Q: How does a small protein grip a site that combines a strand edge, with backbone groups needing hydrogen bonds, and a largely hydrophobic helix face? The target is a short-chain dehydrogenase/reductase from a Porphyromonadaceae bacterium, and the binder is a 72-residue minibinder.

Target sequence: MIVSQQNIKNEKNSIHNRNKFRFRKIINISSSIGLSVDIPLSSVYAMSKFALEGLSEGVYYELKSQNIDIHLVEPGGFRSSLGANAFMIQPGKNSVYGEINECLNTYLESKATDIHCPHTDMEDIVKTVYKLATGEIDSFRNLVGGDAKEILDLRSNNSIEEYLQRIGSRFIR

Starting binder: VTLKPDPDIIVNFNDDDDDDVPTAGAMRDGNRIMVLVKYKDGTFKVYFHESDEPVTIDLKYEDGEVVEVNIH

Modelled complex:
Amino acid sequence: MIVSQQNIKNEKNSIHNRNKFRFRKIINISSSIGLSVDIPLSSVYAMSKFALEGLSEGVYYELKSQNIDIHLVEPGGFRSSLGANAFMIQPGKNSVYGEINECLNTYLESKATDIHCPHTDMEDIVKTVYKLATGEIDSFRNLVGGDAKEILDLRSNNSIEEYLQRIGSRFIR
Amino acid sequence: VTLKPDPDIIVNFNDDDDDDVPTAGAMRDGNRIMVLVKYKDGTFKVYFHESDEPVTIDLKYEDGEVVEVNIH
């Protein structure tokens, strides 16, 4: 649990805020895969990031009632794919998923070397966190780097069946 | 100078099994410096400092976790 009722503190007479509670800001580092799944063999990672997106949206109203802001940062590109690798299904060479795993590895290798789809690094995440922390930006969702926005647009502008078919054409022969 | 974390900001980063994730990051915006430090509970703490000069950030570790953030 990223935030619980036991973790919210009441502070009277806060100099930063004249309400019942100190002004608080919660920033959750999610992934673009928490909004739109665009690679195979990542279901456990995708599930965790979708849950974080849903949790953050779900508690928004309660936190706002306590003058606490909650924000999401969704890194995309190579950084998001690298994080997915830590929790991805690792099929053996003789598994029924051998072919799709080869397509996935080829795809990830091509993205890692694609100068037109730059990866997200830690500096990009830190910069976005800084803007949220200082109030320069106030958006609930903050996509960072790579082709995250293009993939989200693809999912949002098409039926789920069309999206799955178009993404699937990258990995399914 | 020993910094204290900003008590108003919580940053969560739940990919703590990824050994390639740096334990700290920092940036400067004019005179304002922000330091992020990863902790074993899956959170980053945020530290702010003001300086118009170049700075050095030192992290003191105990038991593999940062216990002190110094800037000078």

A: The binder's first strand pairs with the target's strand from K25 to I29, while its other strands cover the target helix running from M122 to T134. All structures and binding effects here come from computer prediction, not laboratory measurement.

Q: The first design is V11->K. The binder's V11 rests against the target's I27 and I29. What happens?

A: Predicted affinity falls, and the binder can no longer be placed with confidence. A charged lysine is probably a poor neighbour for these isoleucines, whereas valine is nonpolar and favors a strand. V11 stays.

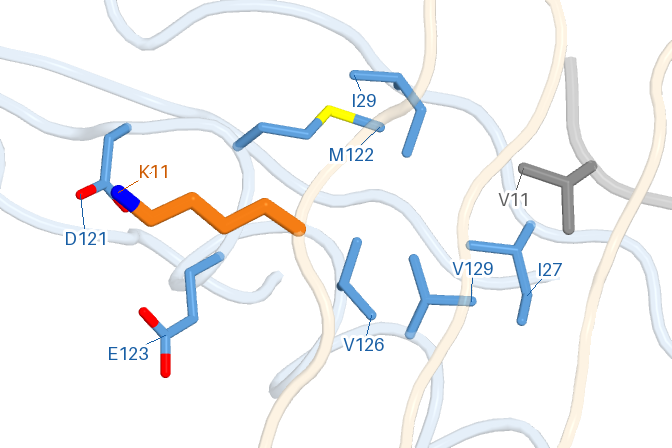
V11->K is overlaid on the earlier pose near target I27 and I29, with the old side chain gray, the new one orange and target residues blue. In every panel, a dashed line is a polar contact in that particular model; the text counts only contacts that most of the models share.

Q: What about F13->W? The binder's F13 touches the target's I29.

A: It is predicted to be advantageous and becomes the best design so far. W13 keeps I29 and also reaches the target's M122 and I125, although the binder's F44 loses contact with M122. The larger ring seems to bridge the hydrophobic surfaces of the target's strand and helix.

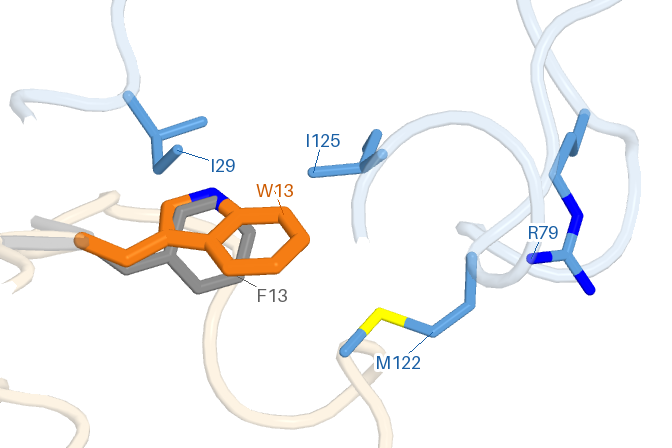
F13->W is shown with target I29, M122 and I125.

Q: The binder's P7, in a loop, now only grazes the target's R22. How does P7->E fare?

A: It is predicted to bind far worse, with no reliable bound arrangement, so P7 remains. Glutamate beside arginine looks attractive, and so faint an original contact doesn't explain the loss. Proline may help by restraining the backbone leading into the first strand.

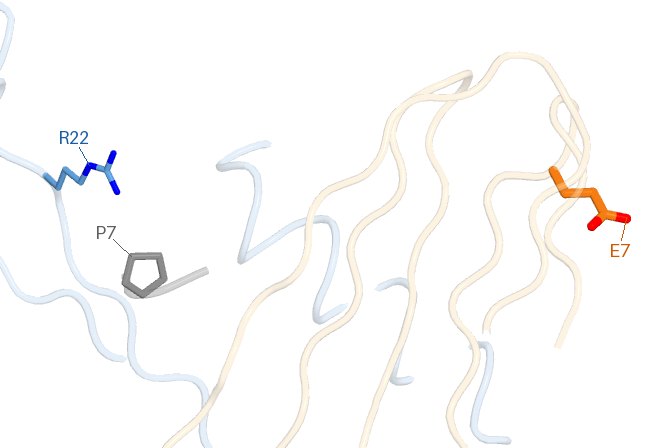
P7->E is overlaid on the earlier pose beside target R22.

Q: The binder's M27, on its second strand, lies against the target's V126, K127 and Y130. What does M27->L do?

A: Predicted affinity is about unchanged. The binder settles a little differently, and its N12 gains packing against the target's N28, but L27 meets the same helix residues as methionine. One aliphatic side chain apparently serves as well as the other, and M27 is retained.

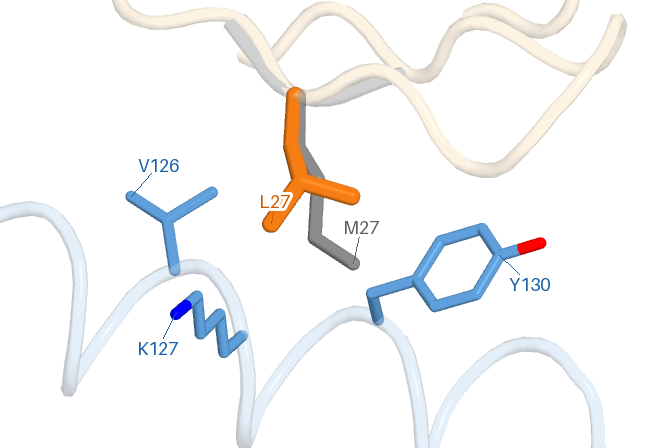
M27->L is shown with target V126, K127 and Y130.

Q: Take N12->Q/P22->A. The binder's N12 makes backbone hydrogen bonds with the target's I27 and I29 and also hydrogen bonds to N28. The binder's P22 touches the target's M122.

A: The pair is predicted to be severely damaging and is dropped. No trustworthy placement emerges. Glutamine may be too long for the bond to N28, or alanine may loosen the loop beside M122, but this design cannot separate the two.

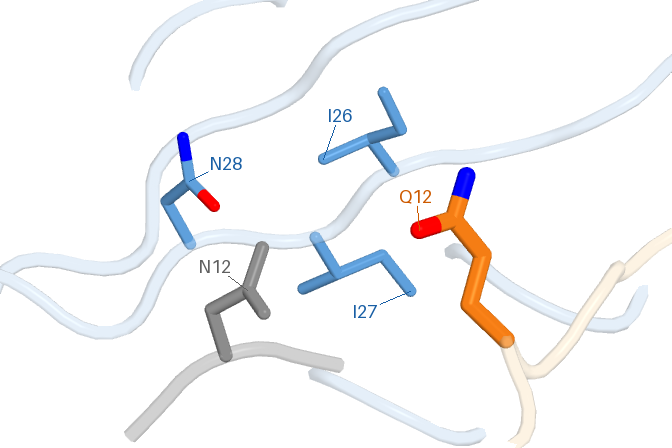
N12->Q is overlaid on the earlier pose near target I26, I27 and N28.

Q: And I10->T/T23->D? The binder's I10 pairs through its backbone with the target's K25 and I27, while its T23 sits in a loop without a consistent target partner.

A: This is predicted to bind better, and both mutations enter the best design so far. T10 keeps the backbone bonds, D23 also lacks a regular partner, and the binder's D8 gains contact with the target's R24. Threonine suits a strand while exposing less hydrophobic surface, but the contacts offer no clear explanation, and neither mutation can take the credit alone.

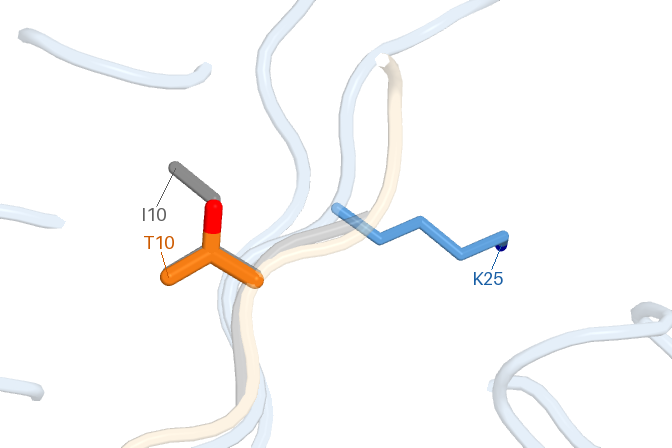
I10->T is shown beside target K25.

Q: What happens with M27->F, where the binder's methionine meets the target's V126, K127 and Y130?

A: Predicted affinity rises, making this the best design so far. F27 gives up V126 but stays against K127 and Y130. Since leucine made no real difference, the gain plausibly comes from a flat aromatic ring fitting against the tyrosine and the nonpolar stem of the lysine.

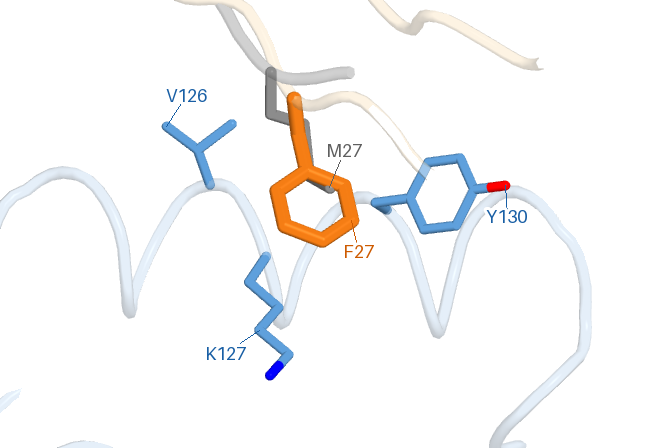
M27->F is shown with target V126, K127 and Y130.

Q: The binder's I9, in the first strand, contacts the target's A133. What comes of I9->W?

A: Predicted affinity falls sharply, and the binder's position becomes uncertain. The space between the target's strand and A133 probably cannot hold an indole ring without disturbing the strand pairing. I9 is kept.

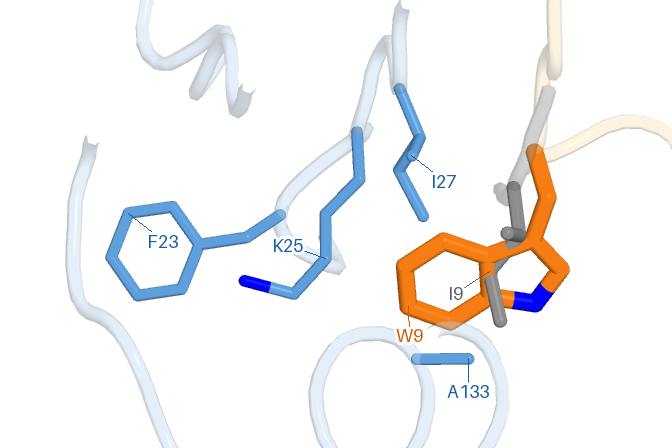
I9->W is shown with target F23, K25, I27 and A133.

Q: Consider F27->I/D29->N. The binder's F27 touches the target's K127 and Y130. Its D29 rests against Y130 and hydrogen bonds to it, but lies near the target's similarly charged E136.

A: The combination is predicted to bind worse and is not carried forward. I27 touches V126 as well as K127 and Y130. N29 removes the charge near E136 and still touches Y130, but the hydrogen bond is gone. Losing either the ring or that bond could be responsible.

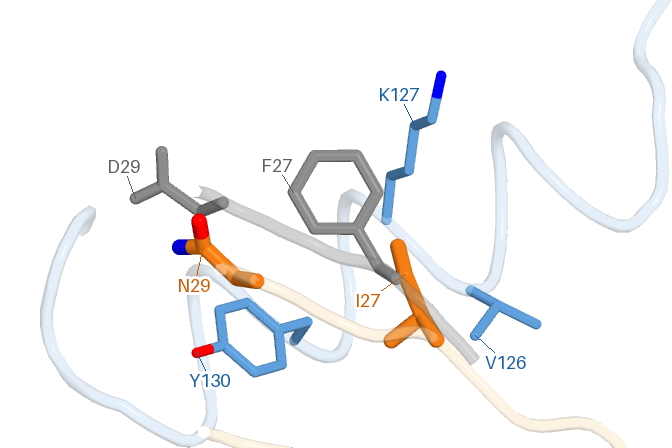
F27->I/D29->N is shown with target V126, K127 and Y130.

Q: What does F27->I do alone, replacing the ring that lies against the target's K127 and Y130?

A: It too is predicted to be damaging, so F27 stays. The binder repositions, and I27 again meets V126, K127 and Y130. This mutation is enough to cause a loss, which leaves the effect of D29->N unsettled. Methionine, leucine and isoleucine all reach V126, yet the predictions prefer phenylalanine, suggesting that shape matters more here than touching additional residues.

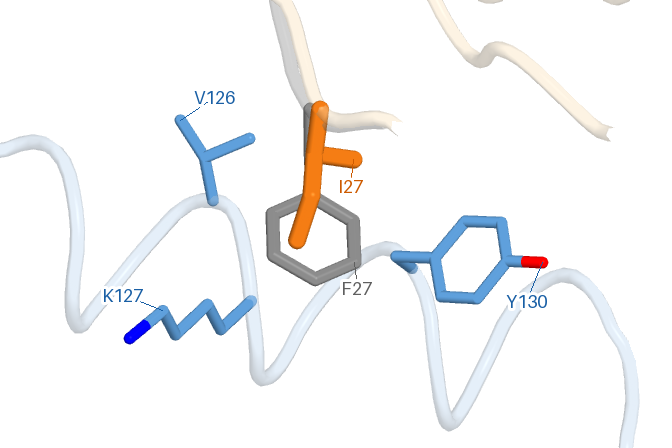
F27->I is shown with target V126, K127 and Y130.

Q: The binder's G25, on the second strand, has no lasting contact with the target. How does G25->L turn out?

A: It is predicted to be advantageous and gives the new best design so far. L25 nestles against the target's M122 and V126, probably covering hydrophobic surface that glycine left open, and leucine may also steady the strand. Elsewhere, the binder's N12 gains packing against the target's N28, while its D15 loses a salt bridge to the target's K49.

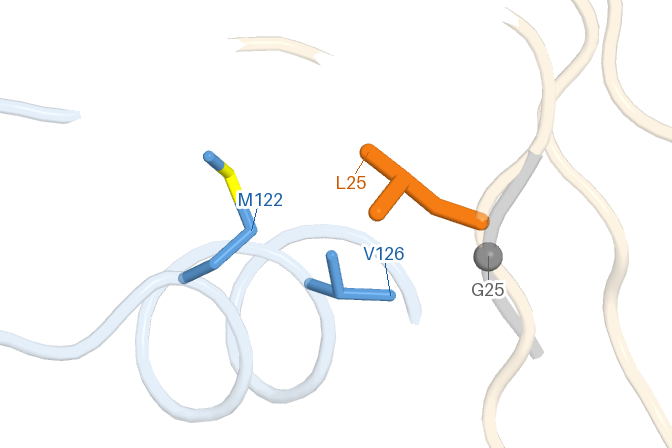
G25->L is shown with target M122 and V126.

Q: In the loop after the first strand, the binder's D17 leans on the target's F87. What about D17->Q?

A: The mutation is predicted to be tolerated, with no real gain, and D17 stays. Q17 leaves F87 and only brushes the target's N85, while the binder's D15 recovers its salt bridge to K49. These peripheral contacts may be minor, or may offset each other.

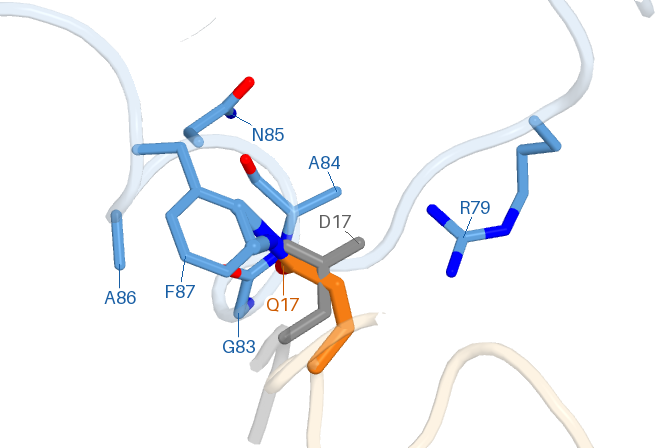
D17->Q is shown with target N85, A86 and F87.

Q: And N12->E? The binder's N12 pairs with the backbone of the target's I27 and I29, and both touches and hydrogen bonds to N28.

A: It is predicted to bind much worse, despite the return of the D15 salt bridge, and N12 is retained. E12 keeps the backbone pairing and still touches N28, but loses the hydrogen bond to it. Asparagine's short, neutral amide probably fits where a longer, charged group does not. The earlier loss with glutamine is consistent with length mattering, though that design also changed P22.

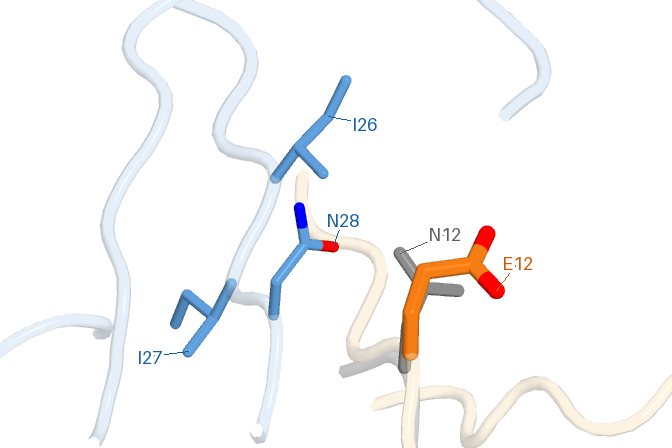
N12->E is shown with target I26, I27 and N28.

Q: What if D17->G removes the binder side chain that touches the target's F87?

A: Predicted affinity stays about level, so the best design so far stands. G17 makes only glancing contact with the target's A86, and the binder's D16 takes over at F87. The loop seems able to rearrange and substitute a neighbour.

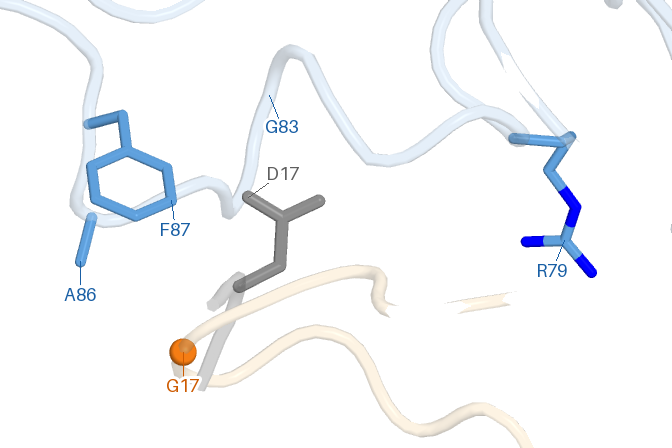
D17->G is shown with target G83, A86 and F87.

Q: How about D17->E, which lengthens that side chain beside the target's F87 and keeps its charge?

A: This is predicted to be neutral and is not adopted. E17 finds no persistent target partner. With glutamine, glycine and glutamate all tolerated, the contact between D17 and F87 appears dispensable.

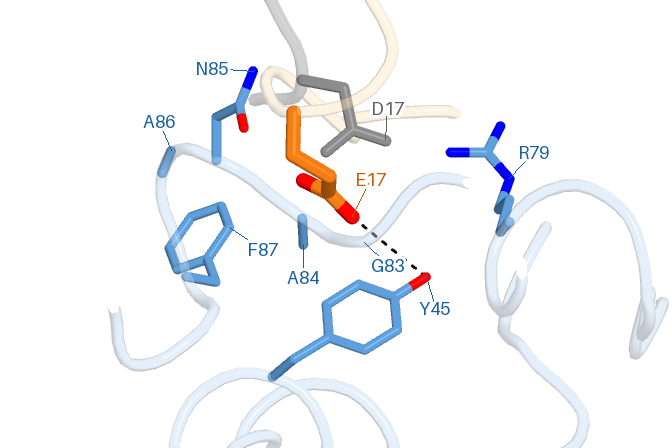
D17->E is shown near target N85, A86 and F87.

Q: Which design is best overall?

A: The one carrying I10->T/F13->W/T23->D/G25->L/M27->F. It is predicted to bind far better than the starting binder, with a confidently modelled interface.

Final sequence: VTLKPDPDITVNWNDDDDDDVPDALAFRDGNRIMVLVKYKDGTFKVYFHESDEPVTIDLKYEDGEVVEVNIH

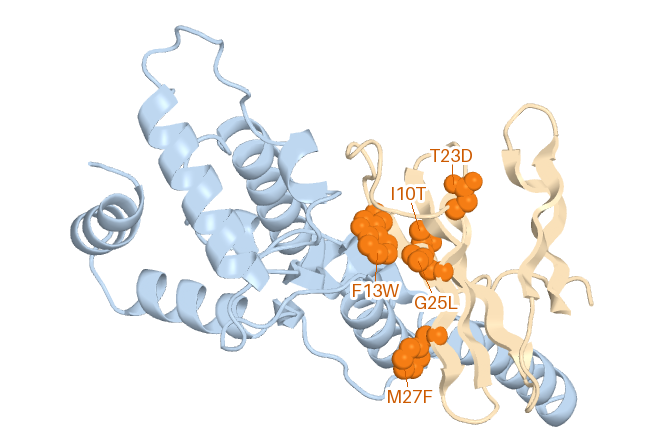
The final complex shows the target in pale blue, the binder in pale orange and the side chains that differ from the start as orange spheres.

Q: What does this target want from a binder?

A: The predictions favor a strand paired with the target's K25 to I29 through the backbone of binder D8, T10 and N12. Along it, they favor modest hydrophobic side chains at binder positions 9 and 11, asparagine at 12 for the target's N28, and tryptophan at 13 to span the target's I29, M122 and I125.

Over the helix, they favor leucine at binder position 25 against M122 and V126, and phenylalanine at 27 against K127 and Y130. The binder's D29 hydrogen bonds to Y130, and its M34, L36 and F48 complete the hydrophobic cover, though none of these is tested alone. Binder position 17 is permissive.

The predictions argue against great bulk at binder position 9, lysine at 11, glutamate at 12, and trading the ring at 27 for isoleucine. They also favor keeping P7, however little of the target it touches.